# Editing a minibinder against a Clostridium relative of general stress protein 26

The target is a Clostridium protein of the pyridoxine phosphate oxidase family, related to general stress protein 26 of B. subtilis.

Target sequence: MIDEKFLIESNELVESSKIVMVGTNGENGYPNIKAMMRLKHDGLKKFWLSTNTSTRMVERLKKNNKICLYFVDDNKFAGLMLVGTIEILHDRASKEMLWTDGCEIYYPLGIDDPDYTALCFTAEWGNYYRHLKNITFKIDEIYNY

Starting minibinder, 63 residues: NVDDLTDDDLREMYRKAIFVAQSHLADAPDDKKEPSDEEFEPAVLPAFQIMFGTKALEKFLAL

The target site centers on strands bearing the nonpolar residues I19, M21, A35 and M37. Nearby, K34, R56 and R60 form a positively charged cluster, while G102, C103, I105 and Y106 offer another surface to pack against. The binder meets the site with two helices and the loop between them.

All structures and binding effects here are computed, and only experiments could confirm them. Each round edits the running best, initially the starting design, and is compared with it.

## Round 1: M51->W

What does tryptophan do at position 51 of the binder's second helix? Computed binding goes down sharply. The flexible methionine lies against target K18, I19 and M37, where a rigid double ring may not fit. The variant cannot be placed reliably, so that remains an inference.

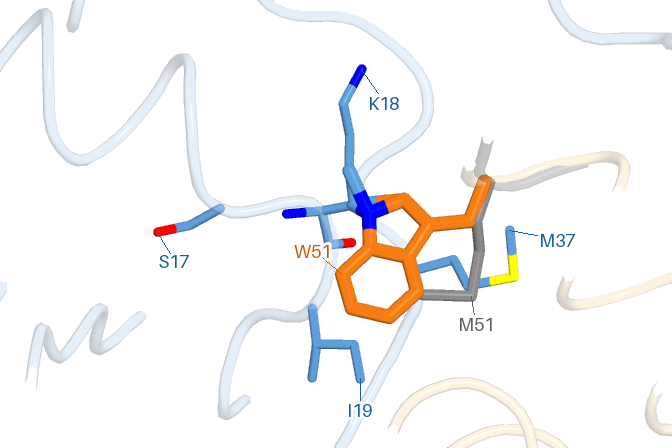
M51->W beside target K18, I19 and M37, with the old side chain gray, the new one orange and target residues blue. Here and below, any dashes link polar atoms that lie close in one sampled model; the text follows the consensus of the predictions, so the two can differ.

## Round 2: I50->L

How does leucine compare with its isomer at binder position 50? It scores below the running best. Isoleucine reaches from helix 2 to target M37, G102, C103 and Y106. Moving the side chain's branch point may spoil that fit, although leucine's own contacts are uncertain.

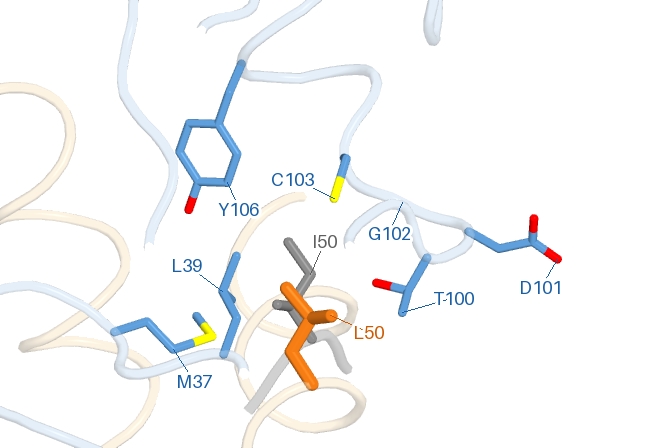
I50->L among target M37, G102, C103 and Y106.

## Round 3: I50->W

And what about tryptophan at the same position? This variant is also a poorer predicted binder, with no dependable placement. Since both an isomer and a larger residue fall short, the space between target M37 and Y106 seems to select for shape as well as nonpolar character.

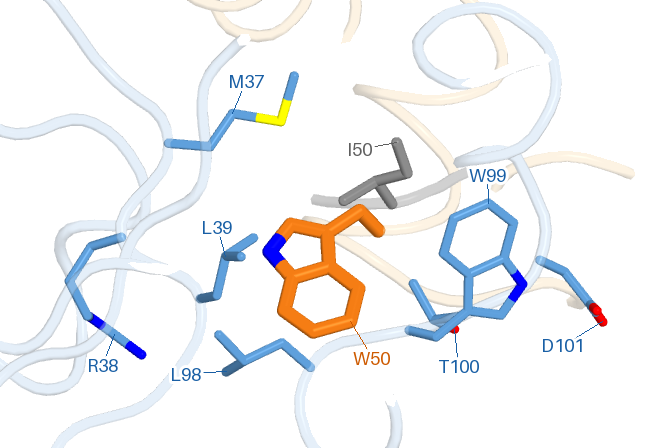
I50->W laid onto the earlier design's pose, near target M37, L39, W99 and T100.

## Round 4: F52->V

What follows when the binder's F52 shrinks to valine? The predicted effect is strongly negative. This helix 2 phenylalanine rests on target K18, and valine may be too short to cover the lysine's carbon chain. That contact hardly explains so large a drop, and the new arrangement is unresolved.

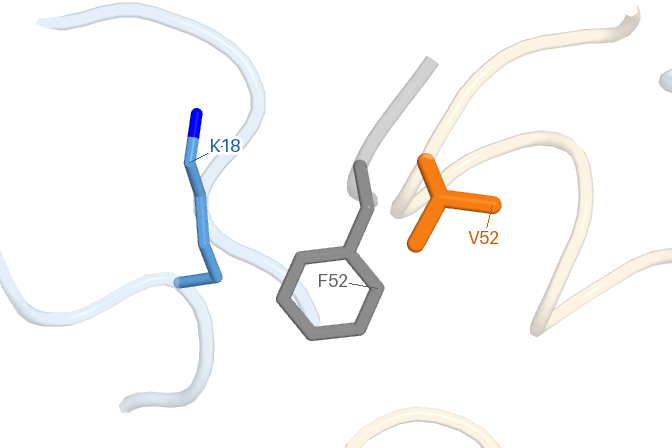
F52->V next to target K18.

## Round 5: D27->Q

Does replacing D27 with neutral glutamine matter in the binder's first helix? Computed binding stays about level. Aspartate forms salt bridges with target K34, R56 and R60 and hydrogen bonds to the M57 backbone. Glutamine gives these up, keeping contact with target T55 and making a backbone hydrogen bond to K34.

Binder A28 and D30 also lose their links to target R56. Perhaps these polar interactions barely repay the cost of displacing water. D27 stays.

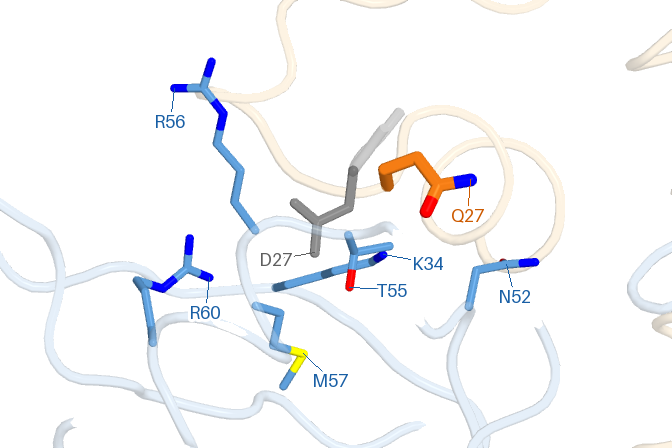
D27->Q with target K34, T55, R56, M57 and R60.

## Round 6: S23->I

How does the binder fare with isoleucine in place of S23? The edit is expected to hurt. This small helix 1 serine sits against target A35 and hydrogen bonds to its backbone. Isoleucine removes the hydroxyl and adds bulk, and without a trustworthy model of the complex, either could be responsible.

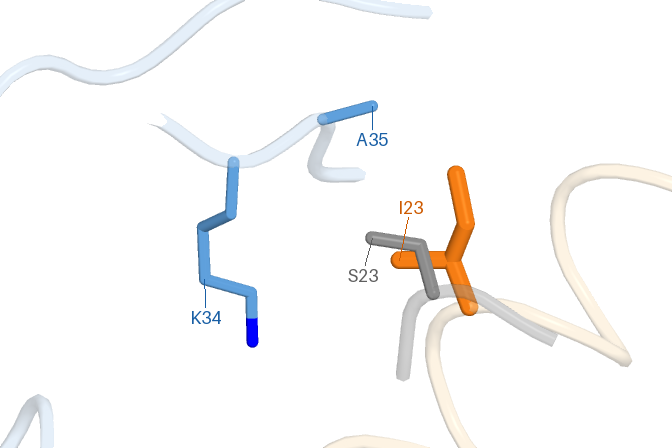
S23->I beside target K34 and A35.

## Round 7: V20->E

What happens when glutamate replaces V20 in binder helix 1? Computed binding goes down. Valine touches target I19 and M37, a nonpolar patch where burying a negative charge would probably be costly. Where the glutamate ends up is unclear.

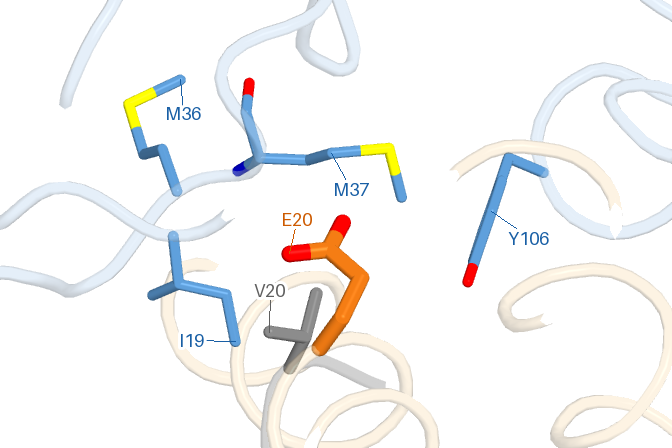
V20->E near target I19, M36 and M37.

## Round 8: Q49->N

Does shortening the binder's Q49 to asparagine make a difference? Yes, the variant scores below the running best, and its position on the target is uncertain. Glutamine extends from helix 2 to target D101. Asparagine has the same amide but one carbon less, so it may lack the reach, and it generally suits helices less well.

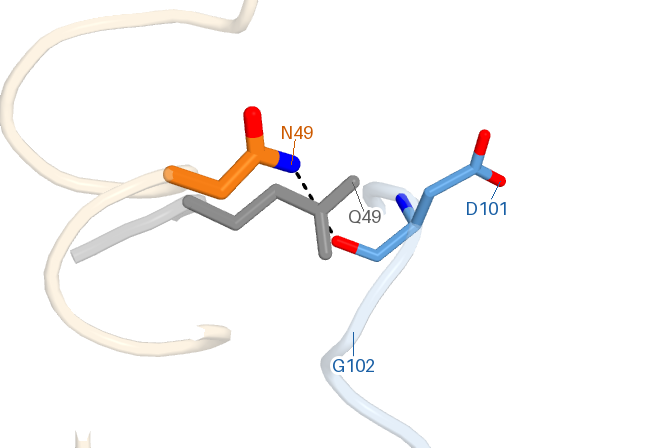
Q49->N with target D101 and G102.

## Round 9: P29->S

What does serine do in place of P29, in the binder's loop? The predicted effect is roughly neutral. Proline leans on target S54, whereas serine finds no lasting partner. Binder D27 trades its salt bridge with target R60 for a hydrogen bond to T51, and binder A28 loses its bond to target R56. This region appears tolerant of rearrangement, and P29 is retained.

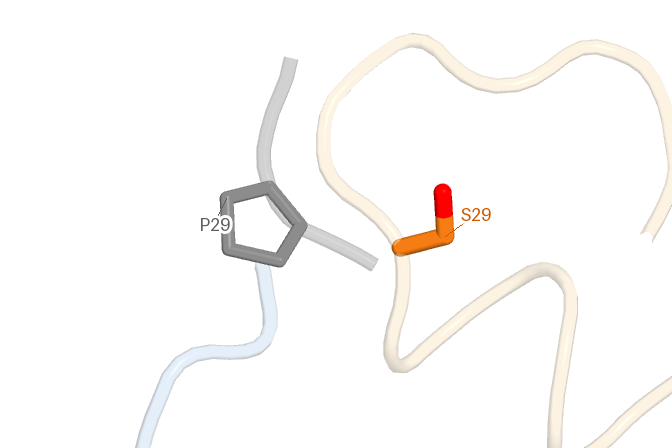
P29->S with the old binder laid onto the new pose and no target residue close enough to draw.

## Round 10: A21->T

How does threonine compare with alanine at binder position 21? The two score about the same, so alanine remains. Either residue only grazes target Y106 from helix 1, and the added hydroxyl gains no bond to the target. Binder A43 loses its packing and backbone hydrogen bond with Y106, at no evident net cost.

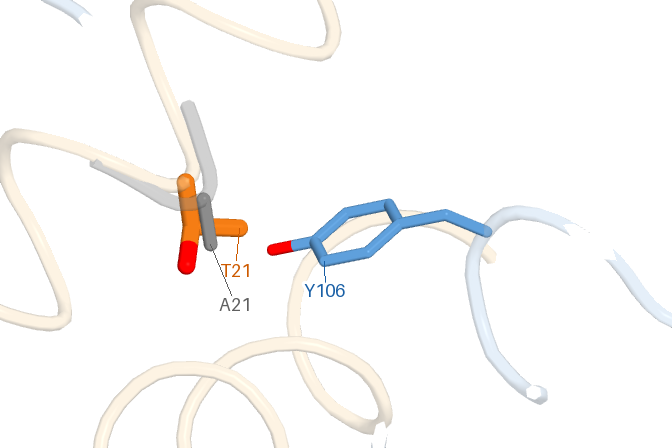
A21->T near target Y106.

## Round 11: P46->N

What comes of swapping P46 for asparagine in binder helix 2? The result is a poorer predicted binder. Proline fits against target G102 and I105, where glycine's lack of a side chain allows a close approach. A polar amide may sit badly there, though the modelled complex is too uncertain to show it.

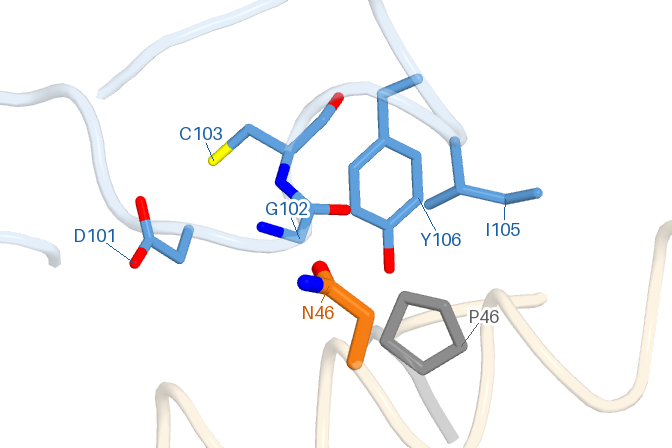
P46->N facing target G102, I105 and Y106.

## Round 12: F19->M

What changes with methionine at the binder's F19? Computed binding hardly moves. From helix 1, methionine covers target I19, M21 and A35 just as phenylalanine does, suggesting that this patch does not require an aromatic ring. The running best keeps F19.

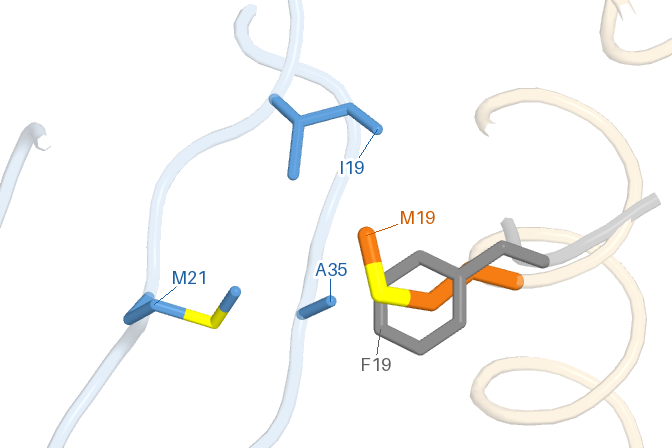
F19->M against target I19, M21 and A35.

## Round 13: P42->Y

How does tyrosine fare in place of the binder's P42? Its predicted effect is negative. This helix 2 proline only brushes target I105, so there is little contact to lose. A large ring might crowd the edge of the interface, but no reliable structure supports that explanation.

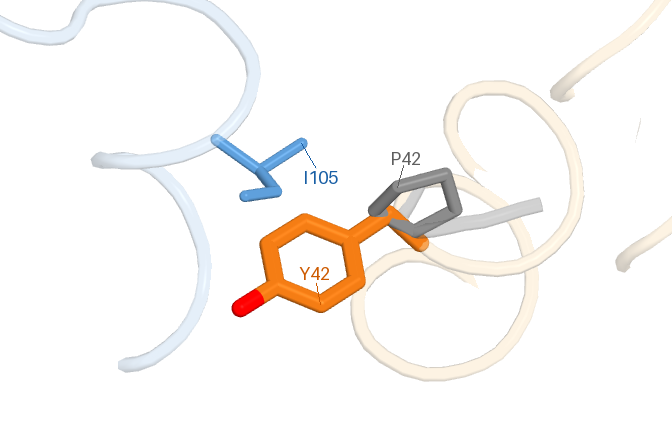
P42->Y beside target I105.

## Round 14: P46->A

What does alanine do at binder position 46? Computed binding goes up by a large margin, and this variant becomes the running best. Alanine keeps the contacts with target G102 and I105 and adds Y106. On the other helix, binder V20 now reaches target M36, and binder D27 gains packing and a backbone-to-backbone hydrogen bond with target R56.

Proline lacks the backbone NH that helps hold a helix together, but removing it cannot be the whole story, since asparagine scores below it. Alanine probably suits the spot by being small, nonpolar and favorable to helices all at once.

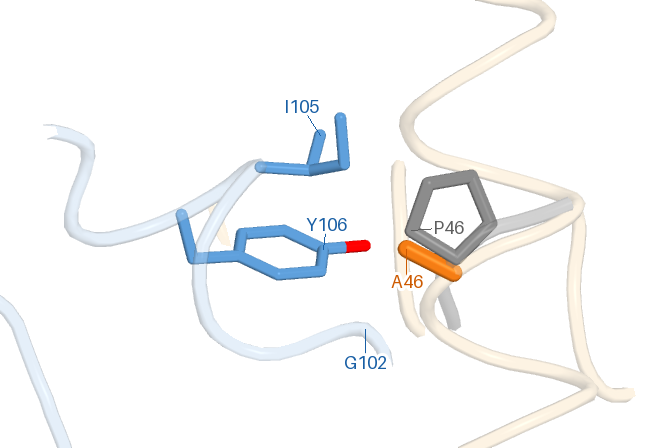
P46->A with target G102, I105 and Y106.

## Round 15: H24->W

With A46 in place, what does tryptophan do at the binder's H24? It scores about level with the running best and is not carried forward. Both rings reach from helix 1 to touch target Y106 and hydrogen bond to N52, which may explain the tie.

Tryptophan adds packing against N52, and binder A47 meets target M37. Meanwhile, binder D27 and I50 lose packing against target R56 and T100, respectively.

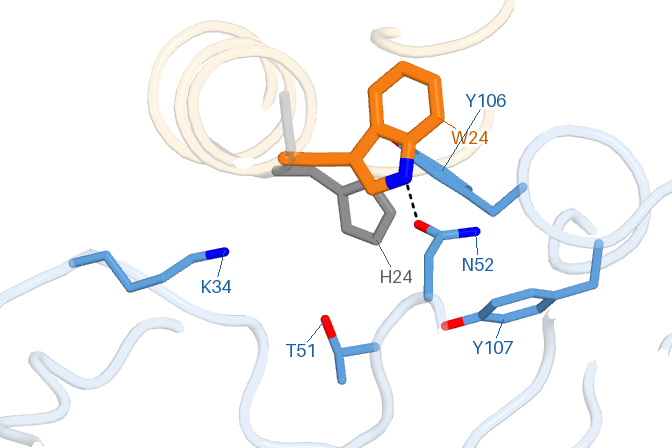
H24->W near target N52, Y106 and Y107.

## Round 16: Q49->R

How does arginine compare with glutamine at binder position 49? Predicted binding is essentially unchanged, so Q49 stays. Arginine lies against target D101 without forming a salt bridge, despite their opposite charges, and binder I50 loses touch with target T100. Taken with the asparagine result, this suggests that length or helix preference matters more than charge.

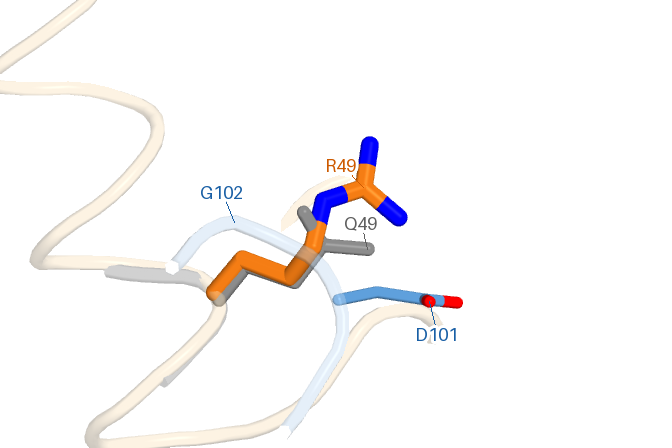
Q49->R beside target D101 and G102.

## Round 17: F19->R

And what about arginine at binder position 19? The edit is expected to make little difference, and F19 is kept. Arginine retains target A35 but loses I19 and M21, while binder V20 slips away from target M36. The contacts do not explain why these losses cost so little.

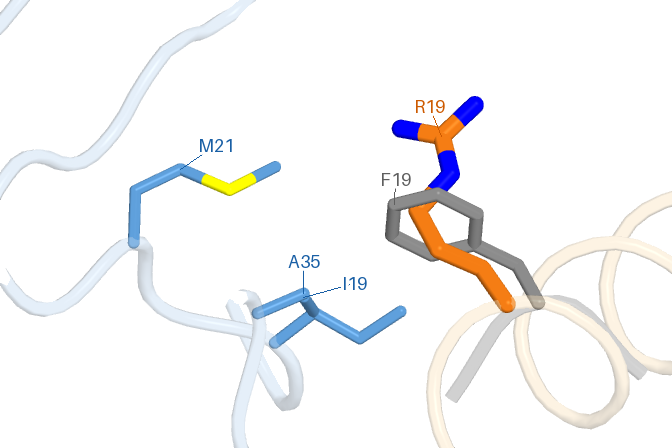
F19->R with target I19, M21 and A35.

## Round 18: A21->V

What happens when the binder's A21 becomes valine? The variant scores above the running best and replaces it, so V21 joins A46. Valine still only skims target Y106. Binder H24 gains packing against target N52, while binder D27 loses contact with target T55 and binder M51 loses a backbone hydrogen bond to target K18.

These shifts offer no clear explanation. Similarly shaped threonine makes no difference, so nonpolar packing within the binder may matter, but that comparison was made before A46 was present.

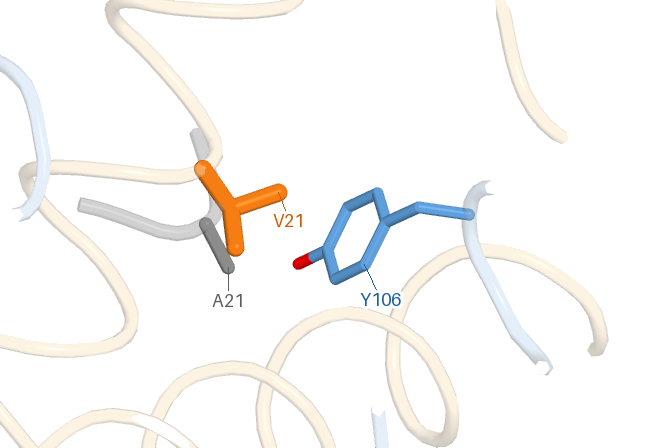
A21->V near target Y106.

## Round 19: P42->A

How does alanine fare at binder position 42? It gives a better predicted binder and is carried forward. Like proline, it makes only glancing contact with target I105, and elsewhere binder P29 leaves target S54. With no new contact to credit, the gain may come from a better-formed helix 2 without the bulk that tyrosine brings.

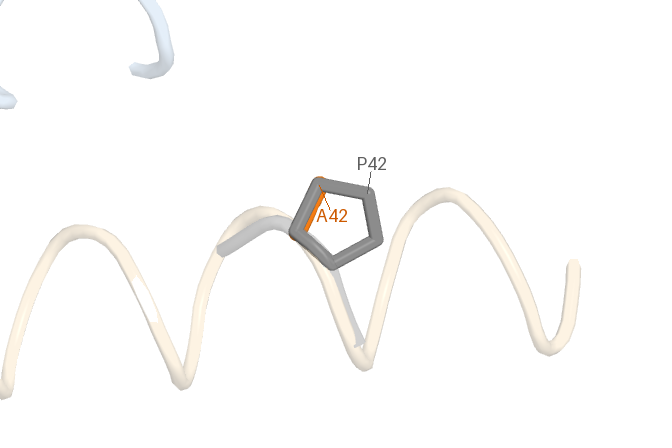
P42->A, with no target residue close enough to draw.

## The design with A21->V/P42->A/P46->A

The best design of the series carries A21->V/P42->A/P46->A. It scores far above the start, and its interface is predicted with confidence.

Final sequence: NVDDLTDDDLREMYRKAIFVVQSHLADAPDDKKEPSDEEFEAAVLAAFQIMFGTKALEKFLAL

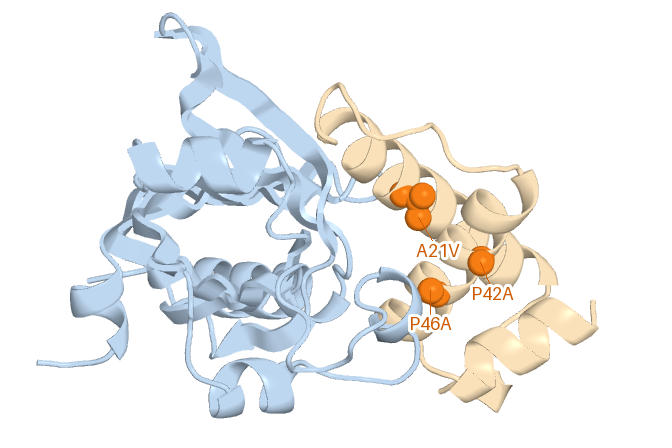
The whole final complex, with the target pale blue, the binder pale orange and the side chains of A21->V/P42->A/P46->A as orange spheres.

## What this target wants from a binder

The predictions favor small, helix-friendly residues facing the target's G102 to Y106 stretch: alanine at binder position 46 above all, and also at 42. They favor valine at 21 too, though it scarcely meets the target.

The modelled interface rests on nonpolar binder residues V20, I50 and M51 around target M37, with binder F52 against target K18. Polar support comes from a small hydroxyl at binder 23 for the target's A35 backbone, a hydrogen-bonding ring at 24 for target N52, and a long side chain at 49 beside target D101. Binder positions 19, 27 and 29 tolerate the substitutions tried, even when contacts disappear.

The predictions argue against added bulk at binder positions 23, 42, 50 and 51, a negative charge at 20, asparagine at 46 or 49, and valine at 52. At position 50, even the conservative change to leucine is expected to hurt.